# Designing a nanobody against an HPt domain-containing protein

The target is an HPt domain-containing protein from Clostridiaceae.

Target sequence: METVSCRYDIEGLAKDMEVDLTTISTLYSEYFLEMKENIYKSETLCAKEDYASLERIIHNIKGTSISLNIKDIYYTSLSLDNQLKNNKCEQATCGINTINELFNEAEKDIKEFFHQNGIEL

Starting nanobody, numbered sequentially rather than by an antibody scheme: QVQLQESGGGLVQAGGSLRLSCAASGTIKIILNMGWYRQAPGKEREFVATITVFGFTDYADSVKGRFTISRDNAKNTVYLQMNSLKPEDTAVYYCAVRAILRGGSGRAYEYWGQGTQVTVSS

Every structure and every gain or loss in binding here comes from prediction, not measurement.

## 1. L32E/T52Y/S105G

L32E/T52Y/S105G scores far below the starting nanobody, our first working design. Originally, binder Leu32 rests against target Met17 and Ser67, Thr52 meets target Ile66, and Ser105 only grazes target Glu30. The variant cannot be placed reliably. Burying a charge or crowding in a tyrosine could each be responsible.

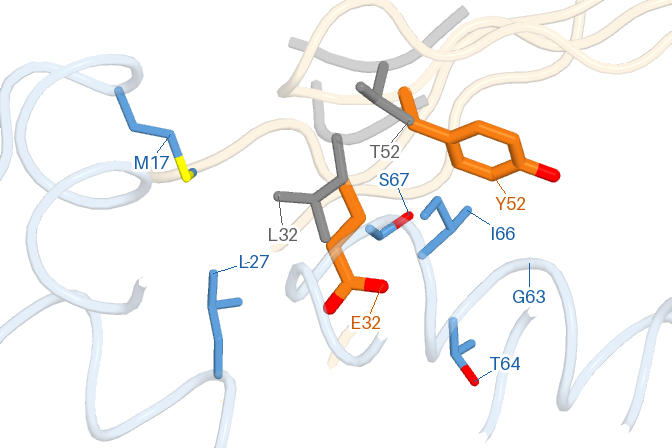
L32E and T52Y near target Met17, Ile66 and Ser67, with old side chains gray, new ones orange and target residues blue. These views use one predicted model apiece and draw its polar contacts as dashes; a bond that most other predictions lack is treated as absent in the text.

## 2. I30N/F54I/I100F

I30N/F54I/I100F comes out behind in the prediction. It alters three hydrophobic contacts: binder Ile30 on target Met17, Phe54 on target Leu13, Asp16 and Asn69, and Ile100 on target Leu27. No dependable pose emerges to suggest which matters most.

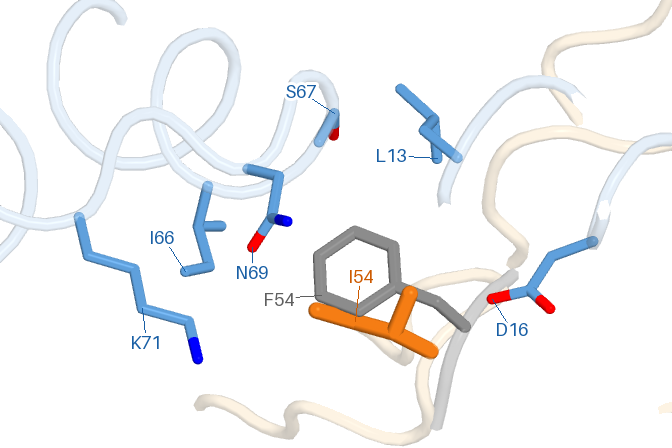
F54I beside target Leu13, Asp16 and Asn69.

## 3. N33D

N33D is expected to hurt badly. Binder Asn33 hydrogen-bonds to target Ser67 and the backbone of Gly63. Aspartate has a similar shape but is charged and cannot donate a hydrogen bond, which may be why this variant finds no convincing fit.

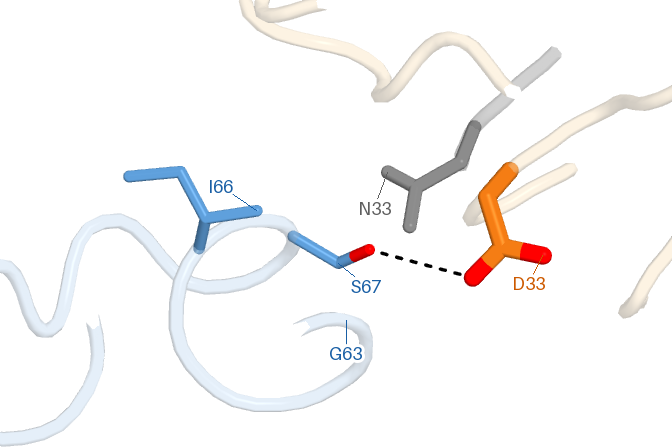
N33D beside target Gly63, Ile66 and Ser67.

## 4. F56K

F56K falls far behind in the prediction. Binder Phe56 lies against target Ile66 and Tyr74, and with lysine the complex becomes uncertain. A flexible, charged chain is probably a poor substitute for a ring on this hydrophobic patch.

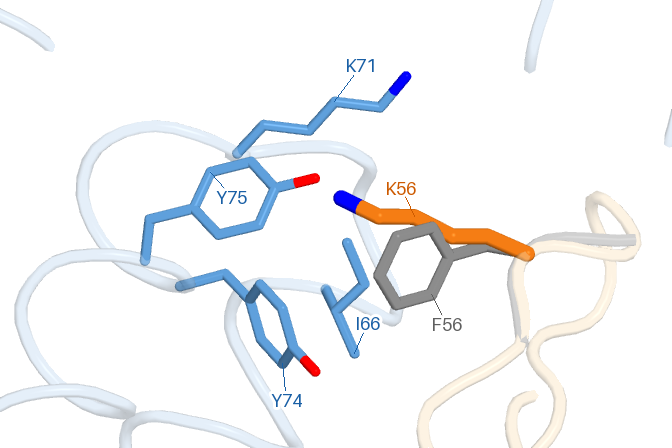
F56K, overlaid on the working design's pose, near target Ile66 and Tyr74.

## 5. V53M/D58L/R98N

V53M/D58L/R98N scores far below the working design. Beforehand, binder Val53 touches target Met17, Asp58 hydrogen-bonds to target Tyr74, and Arg98 bonds to target Asn60 while leaning on Thr64. Disturbing those polar contacts may be costly, but the variant has no trustworthy pose and no change is isolated.

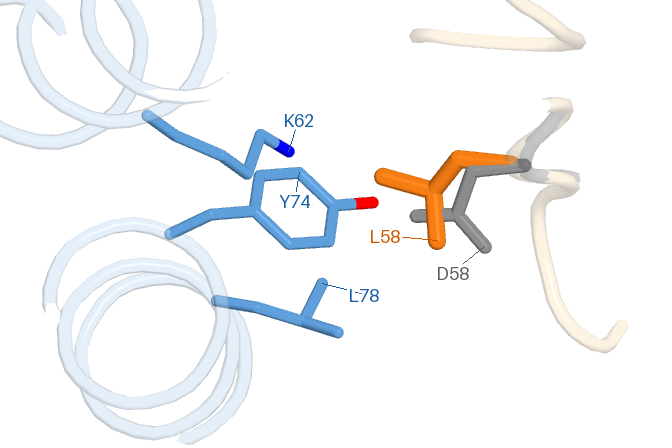
D58L, overlaid on the working design's pose, near target Lys62, Tyr74 and Leu78.

## 6. F54Q

F54Q comes out about level in the prediction. Binder Gln54 keeps the ring's contact with target Leu13 and adds hydrogen bonds to Asp16 and Asn69. The nanobody shifts, giving its Asp58 a salt bridge to target Lys62 but costing some packing elsewhere. Gains and losses seem to cancel, and the change is not kept.

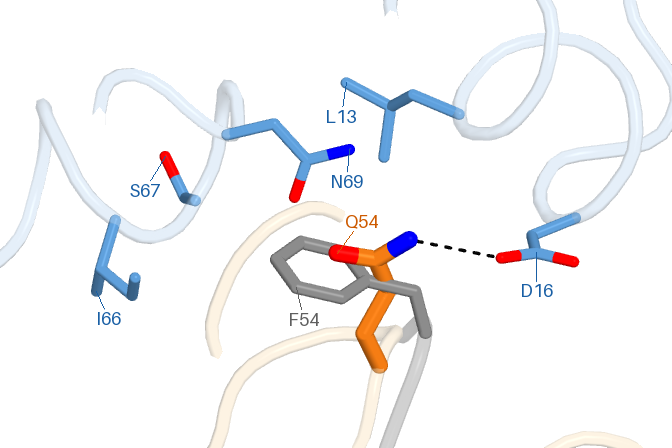
F54Q among target Leu13, Asp16 and Asn69.

## 7. F54K/D58V/G106R

Together, F54K/D58V/G106R are expected to hurt. Binder Lys54 forms salt bridges with target Asp9 and Asp16, and Arg106 reaches target Thr26 and Glu30, where glycine made little contact. However, binder Val58 cannot hydrogen-bond to target Tyr74, and Ile30 leaves target Met17. The new salt bridges, competing with water, may not repay those losses.

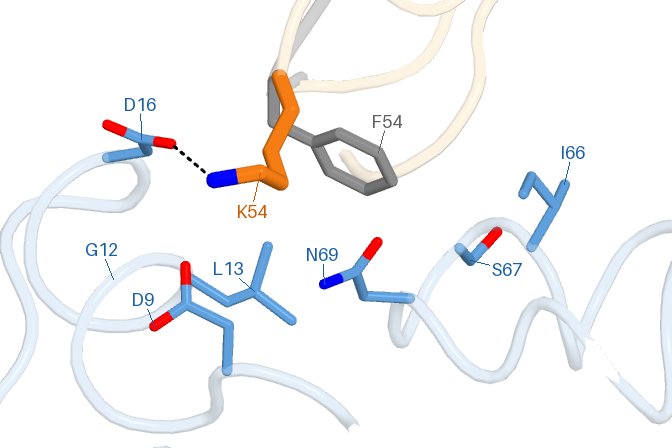
F54K near target Asp9, Leu13 and Asp16.

## 8. F56S/I100L/G106D

F56S/I100L/G106D lands far behind in the prediction, with no reliable pose. The binder loses its ring against target Ile66 and Tyr74, reshapes the side chain on target Leu27, and gains an acid near target Glu30. The missing ring is a plausible cause, given variant 4, though repulsion could contribute.

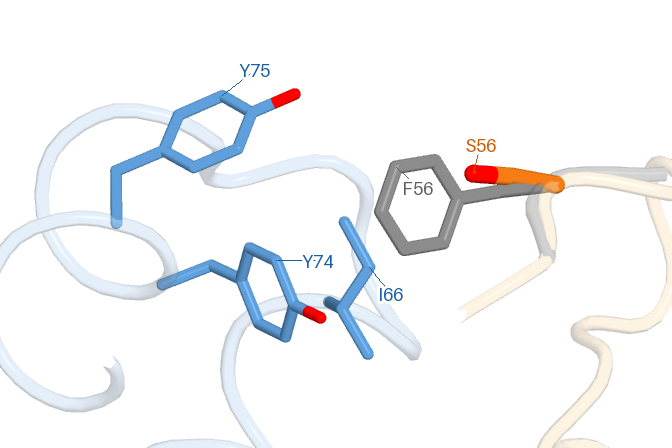
F56S, overlaid on the working design's pose, near target Ile66 and Tyr74.

## 9. I30L/N33D/F54Q

I30L/N33D/F54Q comes out ahead in the prediction and becomes the working design. Binder Leu30 still meets target Met17, Asp33 keeps the bond to target Ser67 but not Gly63, and Gln54 touches target Leu13. As the nanobody shifts, its Asp58 trades a hydrogen bond to target Tyr74 for a salt bridge to Lys62, and its Leu32 reaches target Leu27.

Alone, N33D scores far lower and F54Q is neutral, so the changes appear to depend on one another, perhaps through the new pose.

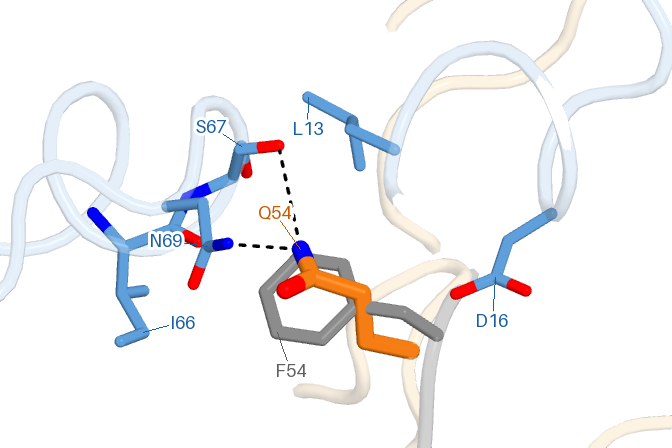
F54Q with target Leu13, Ile66 and Asn69.

## 10. L30M/F56L/R98A

L30M/F56L/R98A scores far below the new working design. There, binder Leu30 contacts target Met17, Phe56 covers target Ile66 and Lys71, and Arg98 hydrogen-bonds to target Ser67. Losing both the ring and the arginine may remove too much support, though the variant's placement is too uncertain to tell.

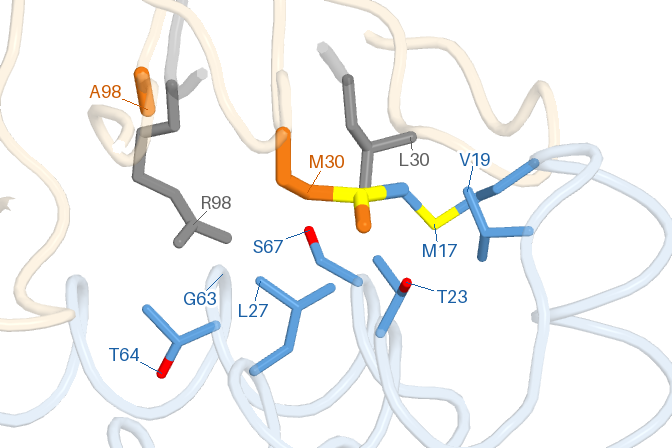
L30M and R98A near target Met17, Thr64 and Ser67.

## 11. Q54F

Q54F, a return to the original residue, is expected to hurt greatly. Binder Gln54 sits against target Leu13, and restoring the ring leaves no credible pose. Glutamine thus matters here in a way it does not at the start. As in variant 3, pairing binder Asp33 with Phe54 fares poorly.

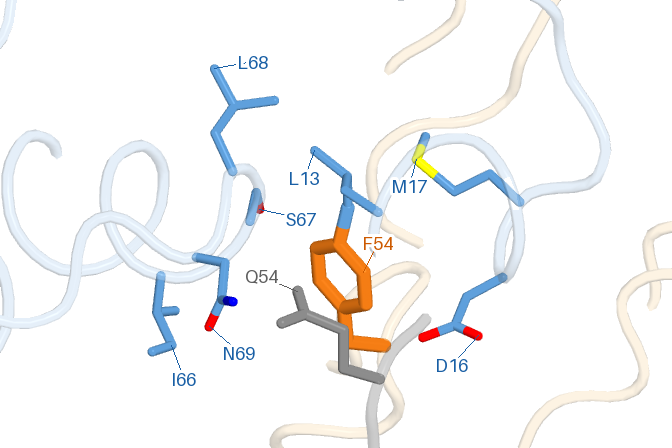
Q54F beside target Leu13, Asp16 and Asn69.

## 12. D33Q

With D33Q, the design comes out behind in the prediction. Binder Gln33 still hydrogen-bonds to target Ser67, but contacts rearrange: Leu30 leaves target Met17, Leu32 leaves target Leu27, and Asp58 loses its bridge to target Lys62. Some starting contacts return, suggesting that the longer side chain nudges the nanobody back toward its earlier position.

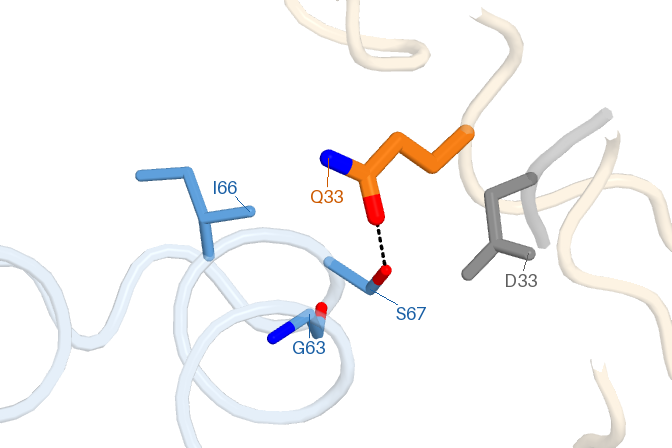
D33Q near target Gly63, Ile66 and Ser67.

## 13. V53F

V53F scores far above the working design and is carried forward. Binder Val53 touches only target Met17, whereas Phe53 spans Asp16 and Met17. Aromatic rings pair well with methionine, and the broader coverage probably explains the gain. It comes even though binder Asp33 loses its bond to target Ser67 and binder Lys64 approaches the similarly charged target Lys85.

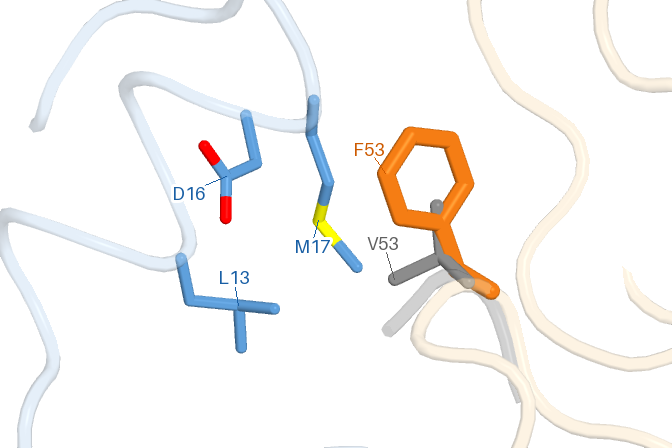
V53F beside target Leu13, Asp16 and Met17.

## 14. F53Y/Q54N/F56L

The prediction puts F53Y/Q54N/F56L far behind. Binder Tyr53 retains the ring's contacts and adds a hydrogen bond to the backbone of target Asp16, while Leu56 still touches target Ile66. In the working design, binder Gln54 now reaches target Leu13, the Ile66 backbone and Asn69; the shorter Asn54 keeps only the Asn69 bond. That lost reach may matter, but so may either accompanying change.

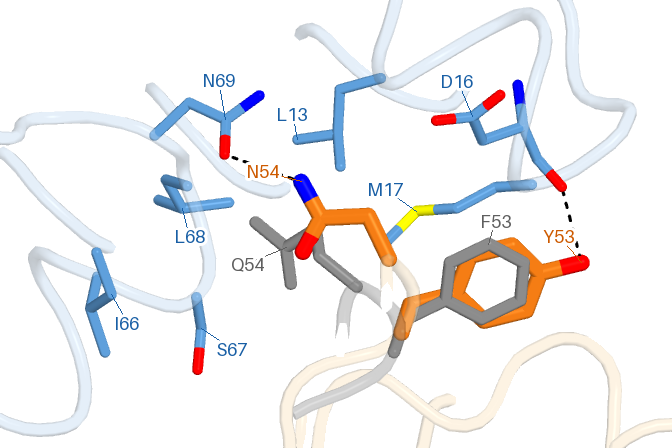
Q54N and F53Y among target Leu13, Asp16, Met17 and Asn69.

## 15. R107H

R107H scores about even and is not adopted. Binder Arg107 forms a salt bridge with target Glu30, and histidine substitutes a hydrogen bond while staying in contact. A full positive charge seems unnecessary here.

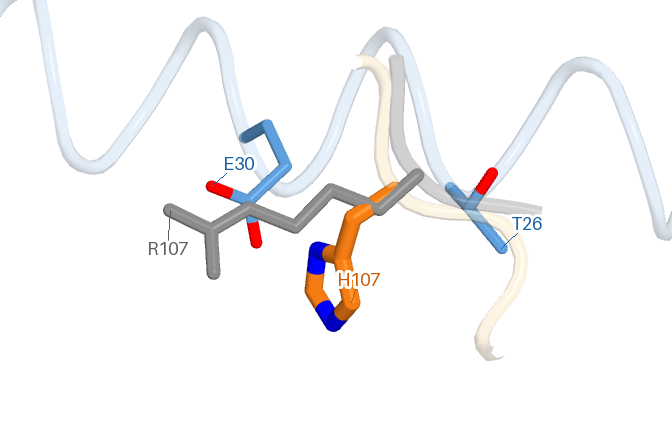
R107H near target Thr26 and Glu30.

## 16. L32K

L32K is expected to hurt. Binder Leu32 nestles against target Met17 and Leu27. Lysine instead contacts target Leu27 and Leu68 and hydrogen-bonds to Ser67, which loses its bond to binder Arg98. A charge among these hydrophobic residues probably costs more than the exchanged bond returns.

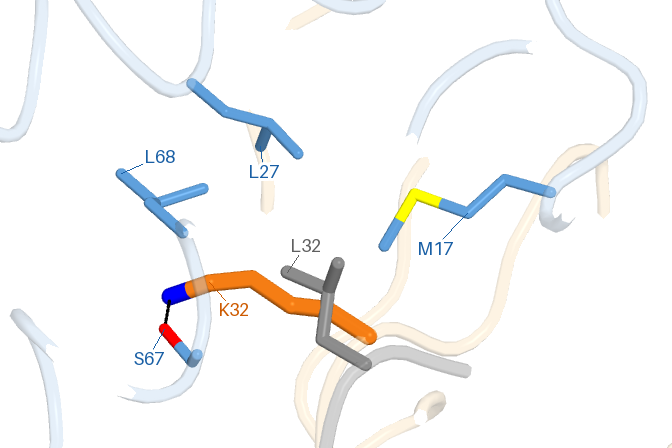
L32K among target Met17, Leu27, Ser67 and Leu68.

## 17. L30F

L30F comes out far behind in the prediction. Like leucine, binder Phe30 touches target Met17. Binder Thr52 loses contact with target Ser67, while Asp33 regains its bond there. These modest differences do not explain so large a drop.

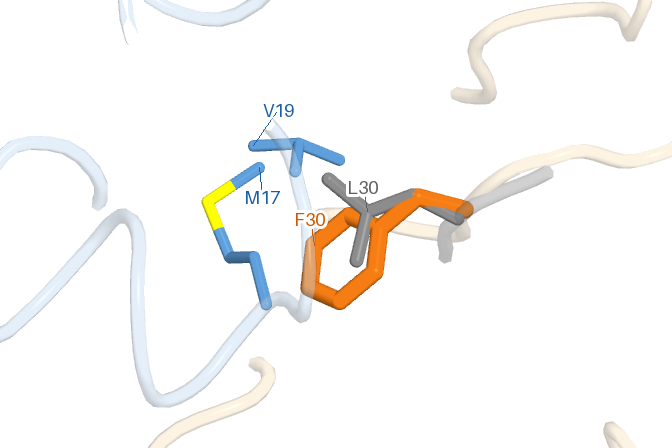
L30F beside target Met17 and Val19.

## What the target wants

The best design carries I30L/N33D/V53F/F54Q and scores far above the start, with a confidently predicted interface.

Final sequence: QVQLQESGGGLVQAGGSLRLSCAASGTIKLILDMGWYRQAPGKEREFVATITFQGFTDYADSVKGRFTISRDNAKNTVYLQMNSLKPEDTAVYYCAVRAILRGGSGRAYEYWGQGTQVTVSS

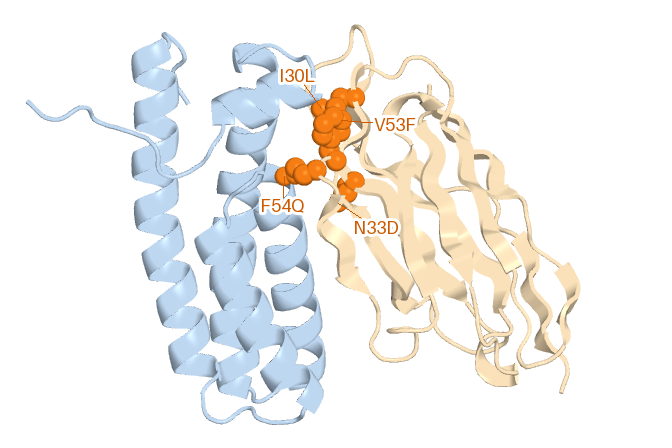
The final complex, with the target pale blue, the nanobody pale orange and its changed side chains as orange spheres.

The predictions favor hydrophobic cover over target Met17 and Leu27, supplied by binder Leu30, Leu32, Phe53 and Ile100. Phenylalanine at 53 gives the clearest single gain. Binder Phe56 on target Ile66 also looks worth keeping, since every variant replacing it falls far behind.

Around that core, they favor polar residues chosen together: glutamine at binder position 54, reaching target Asn69 and the Ile66 backbone, alongside the short aspartate at 33. Binder Asp58 pairs with target Lys62 and Arg98 with target Ser67, though neither is tested alone. Either arginine or histidine at binder position 107 suits target Glu30.

On the binder, the predictions argue against lysine at 32 or 56, phenylalanine at 30, glutamine at 33, and Asp33 combined with Phe54.